# Mutating a nanobody against a Thioalkalivibrio DUF3293 domain-containing protein

Target sequence: MYAAAHYRVQLPPGPTGSLHTAATTLDLRIGEPHAELARQLSARGHARITLITAHNPFSRPSGATENARRQEQLRATITSAGRPAWPATSGDPDGEWPEEPGFGIPDLPPAIRDHWLEKFEQNAVVECEPPRAPELVWHPRLRSGPGP

Starting nanobody: QVQLQESGGGLVQPGSSLRLSCAASGFTFDKHPMHWVRQAPGKGPEWVSIIAIDGNYANYATSVKGRFSISRDNPSKTLYLQMNSLRPEDSAVYYCARVRESQAGWSGYRVPFYYRGQGTQVTVSS

The nanobody's CDR3 loop lies against target strand residues, including Tyr7, Leu51 and Glu100, and nearby loops. CDR2 meets the target helix at Arg141 to Arg143. Numbering is sequential along each chain and follows no antibody scheme. All structures and binding changes are computed, not measured.

## Step 1: D54W and Y57M

Binder Asp54 touches target Ser144 and hydrogen-bonds to the Gly145 backbone, while binder Tyr57 rests against target Arg141, Leu142 and Pro146. The predicted outcome of replacing both is a large decline in binding. No reliable pose emerges to show which mutation is responsible.

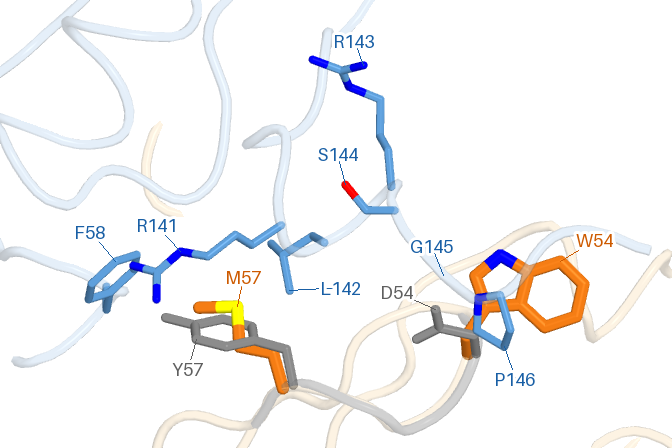
D54W and Y57M near target Arg141 to Pro146, with old side chains gray, new ones orange and target residues blue. Each close-up shows one of several predicted models, with close polar atoms joined by dashes; only those that persist from model to model count as bonds in the text.

## Step 2: A104V and W106F

The backbone of binder Ala104 hydrogen-bonds to target Tyr7, and binder Trp106 occupies a pocket including target Tyr7, Leu51, Thr53 and Ser90. The variant is predicted to associate about as readily as the starting design and is not kept. Val104 retains the bond and Phe106 most of the packing, suggesting that the pocket does not require tryptophan.

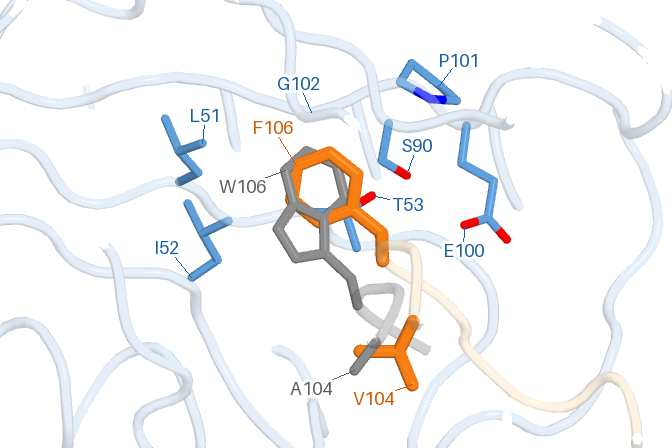
A104V and W106F with target Leu51, Thr53, Ser90 and Glu100.

## Step 3: Y109A

Tyr109 in CDR3 lies against target Asn56 and Ser59. With alanine there, modelled binding holds about steady, and the starting design stays. Ala109 still touches target Asn56, so the ring appears dispensable.

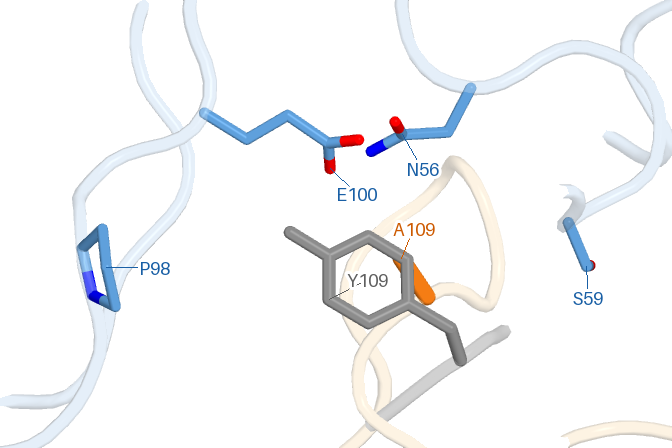
Y109A beside target Asn56 and Ser59.

## Step 4: W106R and S107Q

Beside the pocket-filling Trp106, binder Ser107 hydrogen-bonds to target Glu100 and Ser59. The double mutant is predicted to stick far worse than the starting design. It has no dependable pose; burying arginine's charge in a partly hydrophobic pocket may be costly, as may lengthening the serine.

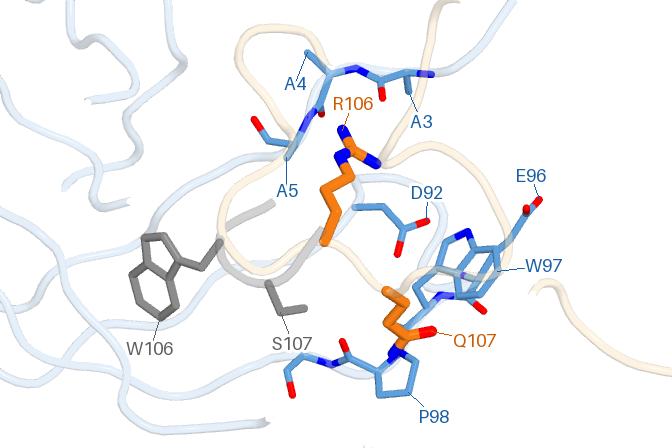
W106R and S107Q laid onto the earlier design's pose, with target Ala4, Asp92 and Trp97.

## Step 5: P33T and Y57M

Pro33 in CDR1 touches target Trp138, and binder Tyr57 covers the target helix. The mutated complex is likely far looser than the starting one and cannot be modelled reliably. Sharing Y57M with step 1 casts suspicion on losing the ring, although neither step isolates it.

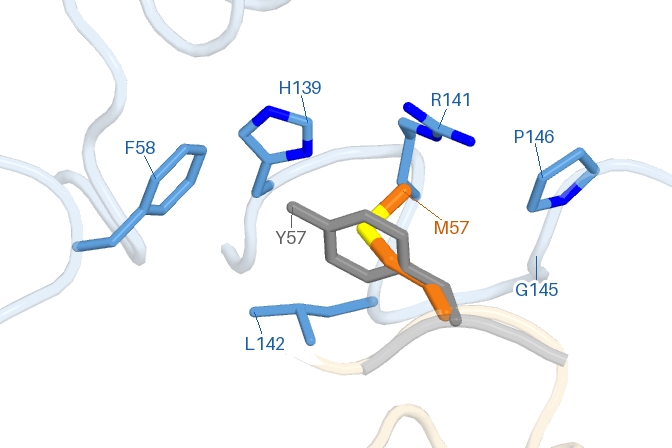
Y57M laid onto the earlier design's pose, near target Arg141, Leu142 and Pro146.

## Step 6: Y57E and P112F

Binder Tyr57, at the target helix, changes together with CDR3 Pro112, which touches target Tyr2 and Trp97. The computed outcome is a steep decline in binding. The pose is uncertain, but a carboxylate may suit target Leu142 poorly, and replacing proline may loosen CDR3.

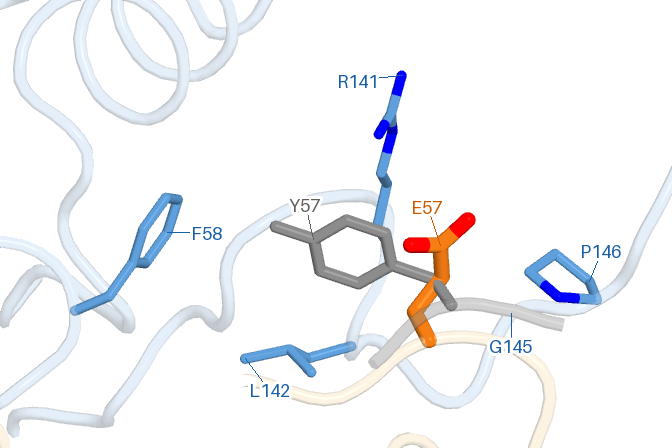
Y57E near target Phe58, Arg141 and Leu142.

## Step 7: N59Y and V99N

Asn59 in CDR2 touches target Phe58 and hydrogen-bonds to Arg60; Val99 in CDR3 meets target Trp138. The variant is expected to associate far less readily than the starting design. No trustworthy pose results, so crowding by tyrosine and loss of valine's nonpolar contact are only possibilities.

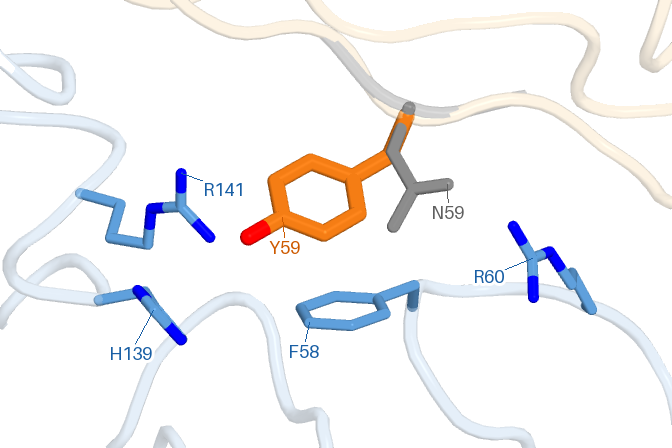
N59Y laid onto the earlier design's pose, near target Phe58 and Arg60.

## Step 8: Y57R and G108K

Positive charges replace the helix-facing binder Tyr57 and CDR3 Gly108, which only grazes target Ser59. Modelled binding drops sharply, leaving no clear pose. Repulsion from target Arg141 or burial of the lysine could contribute.

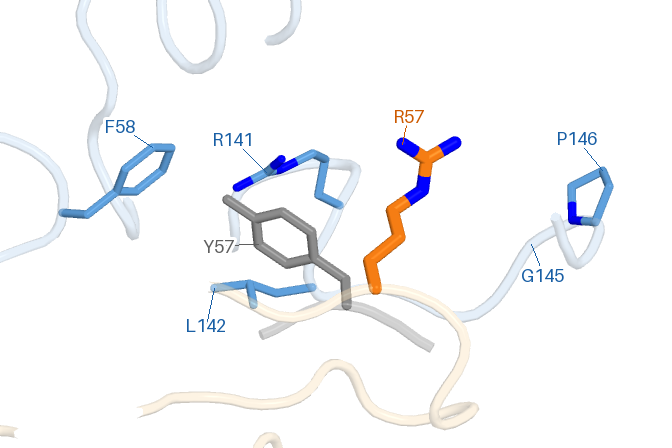
Y57R near target Arg141, Leu142 and Pro146.

## Step 9: I53R and W106L

Ile53 in CDR2 touches target Arg143 and shares a backbone hydrogen bond with Leu142, while binder Trp106 fills the pocket. This variant is predicted to stick worse than the starting design, still the best design so far. Its placement is unresolved, though arginine beside target Arg143 could be repelled.

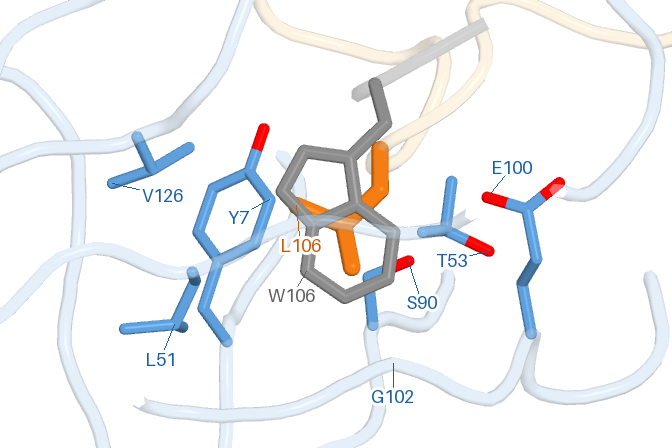
W106L among target Tyr7, Leu51, Thr53 and Val126.

## Step 10: G108L and Y109A

Binder Gly108 makes little contact, while its neighbour Tyr109 touches target Asn56 and Ser59. The mutated complex is predicted to be tighter, and both mutations are carried forward. Leu108 reaches target Leu136 and Trp138, and Ala109 keeps both of the tyrosine's partners. Because Y109A alone is neutral, the gain probably comes from leucine covering this hydrophobic patch, which glycine has no side chain to reach.

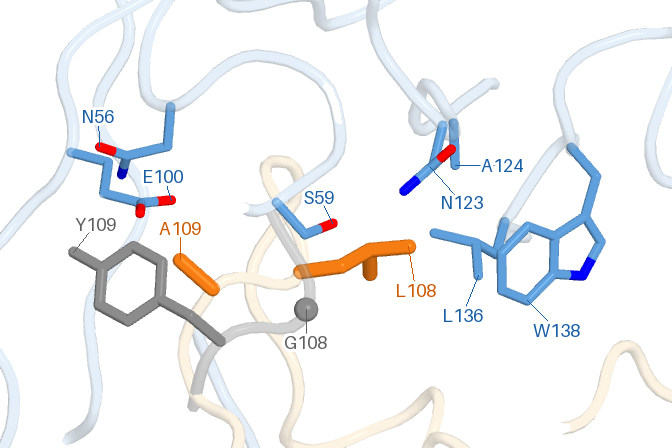
G108L and Y109A with target Asn56, Ser59, Leu136 and Trp138.

## Step 11: Y57F

Binder Tyr57, now touching target Arg141 and Leu142, loses its hydroxyl. The predicted outcome is essentially no change, and the mutation is not kept. Phe57 holds both contacts, suggesting that the ring does the work.

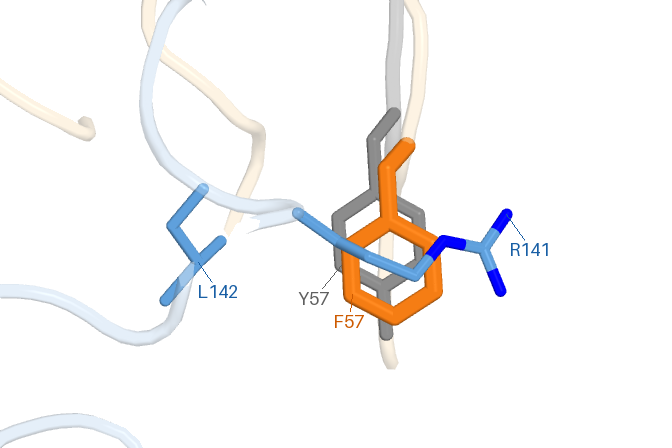
Y57F beside target Arg141 and Leu142.

## Step 12: Y57H and R110S

Binder Tyr57 sits on the same helix pair, and Arg110 in CDR3 lies against target Asp92 and Trp97. The variant is predicted to associate less readily than the best design so far. His57 keeps target Arg141 but loses Leu142, and Ser110 makes no lasting contact. Either loss of packing could explain the decline.

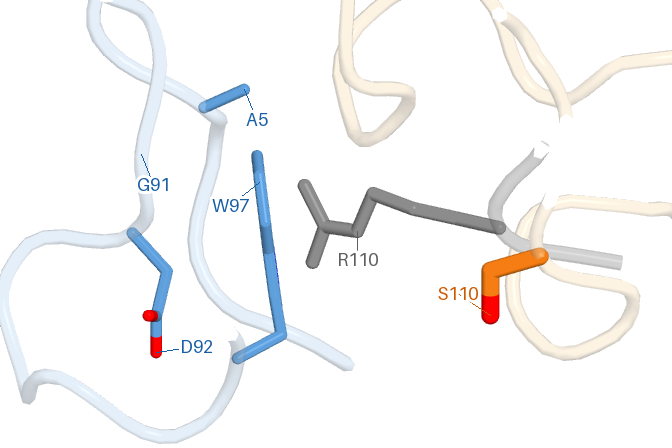
R110S with target Asp92 and Trp97.

## Step 13: W106L

Binder Trp106 contacts a broad pocket surface, including target Tyr7, Leu51 to Thr53 and Ala88 to Ser90. With leucine, modelled binding rises, and the mutation is kept. Leu106 touches less of the pocket but reaches target Val126, and its backbone hydrogen-bonds to target Ser90 and Glu100. A compact, branched side chain may seat the loop better. This points to I53R as the liability in step 9, although the backgrounds differ.

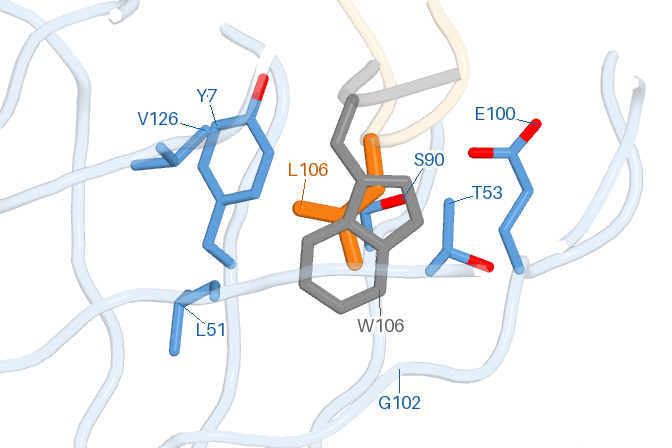
W106L among target Tyr7, Leu51, Ser90, Glu100 and Val126.

## Step 14: G105T and V111P

In CDR3, Gly105 brushes target Tyr7, Ser90 and Glu100, and Val111 skims target Trp97. The mutated complex is likely looser than with the best design so far. Thr105 hydrogen-bonds to target Glu100 and Pro111 meets target Trp97, but binder Leu108 loses target Leu136 and binder Pro112 loses Trp97. The new contacts may come at the price of a shifted loop.

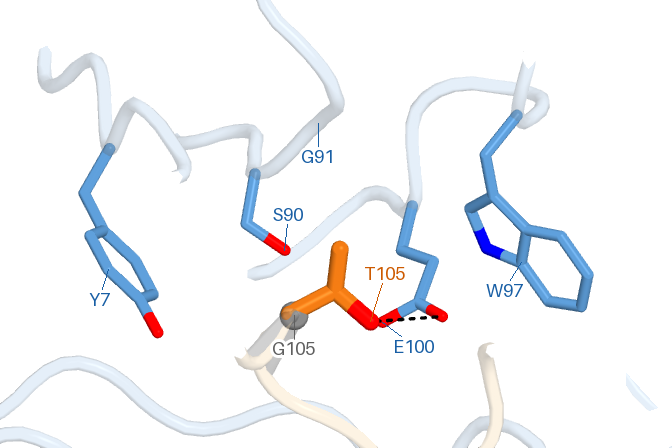
G105T near target Ser90, Gly91 and Glu100.

## Step 15: G105P and P112A

The lightly contacting binder Gly105 changes along with Pro112, which rests on target Trp97. This binder is predicted to stick better than the best design so far, and both mutations are carried forward. Pro105 lies against target Trp97 and Glu100, while Ala112 has no stable contact. Proline may stiffen the loop in its bound shape, but neither mutation is tested alone.

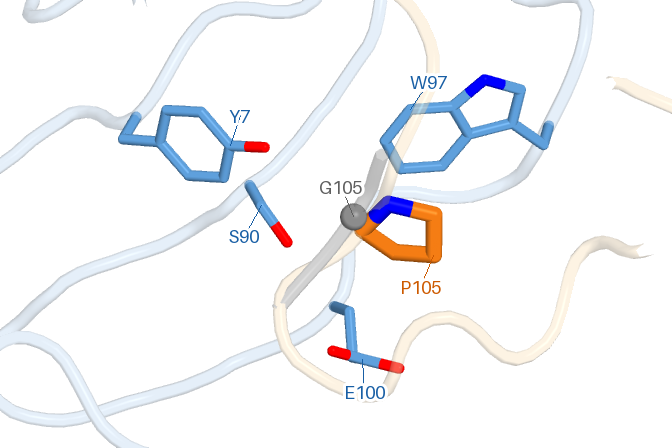
G105P near target Trp97 and Glu100.

## Step 16: A104W and A109T

Binder Ala104 bonds through its backbone to target Tyr7, and binder Ala109 touches target Asn56 and Ser59. The predicted outcome is a large decline in binding. Trp104 adds packing against target Tyr7, Ala124, Leu136 and Trp138, and Thr109 keeps its partners, but binder Leu106 loses target Val126. The contacts do not readily explain so large a drop; tryptophan may crowd the patch that binder Leu108 already covers.

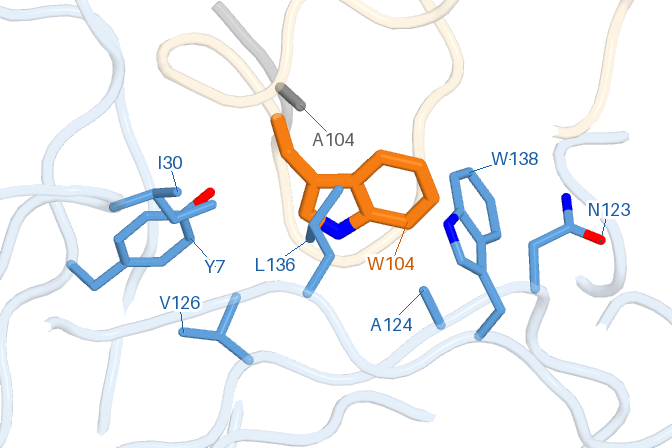
A104W with target Tyr7, Ala124, Leu136 and Trp138.

## Step 17: Q103E

Gln103 in CDR3 touches target Tyr2 and hydrogen-bonds to the Ala3 backbone. The variant is expected to associate less readily than the best design so far. Glu103 only grazes target Ala3 to Ala5, plausibly because a carboxylate, unlike an amide, cannot donate a hydrogen bond to a backbone carbonyl.

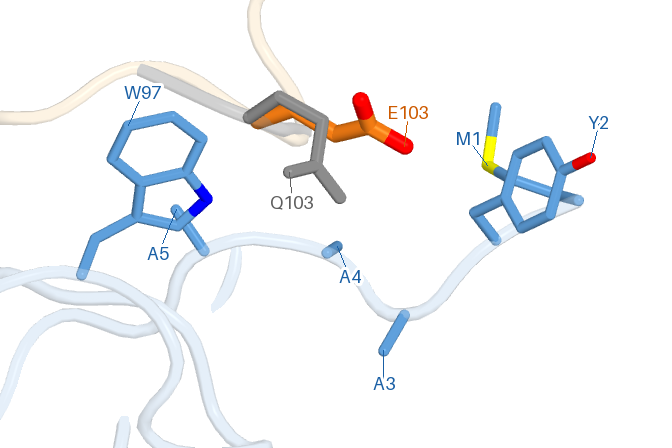
Q103E near target Tyr2, Ala3, Ala4 and Ala5.

## The design with G105P, W106L, G108L, Y109A and P112A

The best design overall comes from step 15. It has a confidently modelled interface and is predicted to bind far better than the start.

Final sequence: QVQLQESGGGLVQPGSSLRLSCAASGFTFDKHPMHWVRQAPGKGPEWVSIIAIDGNYANYATSVKGRFSISRDNPSKTLYLQMNSLRPEDSAVYYCARVRESQAPLSLARVAFYYRGQGTQVTVSS

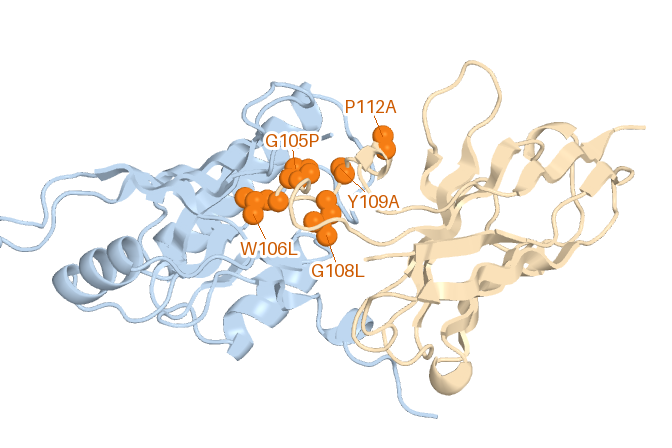
The whole final complex, with the target pale blue, the binder pale orange and side chains that differ from the start as orange spheres.

## What this target wants from a binder

The predictions favor a CDR3 with medium-sized hydrophobic side chains: Leu106 in the pocket formed by target Tyr7, Leu51, Thr53 and Val126, and Leu108 on target Leu136 and Trp138. They also favor binder Pro105, beside target Trp97, in combination with Ala112, and a neutral amide over an acid at binder position 103. Alanine suffices at 109. Binder Ser107 supplies hydrogen bonds and Arg110 covers target Trp97, though neither is varied alone.

In CDR2, the predictions favor tyrosine or phenylalanine at position 57, against target Arg141 and Leu142. Every other replacement tried there accompanies weaker predicted binding, always alongside a second mutation. With the same caveat, they argue against positive charge at binder positions 53, 106 and 108 and a bulky ring at 104. Fit appears to matter more than side-chain size or added contacts.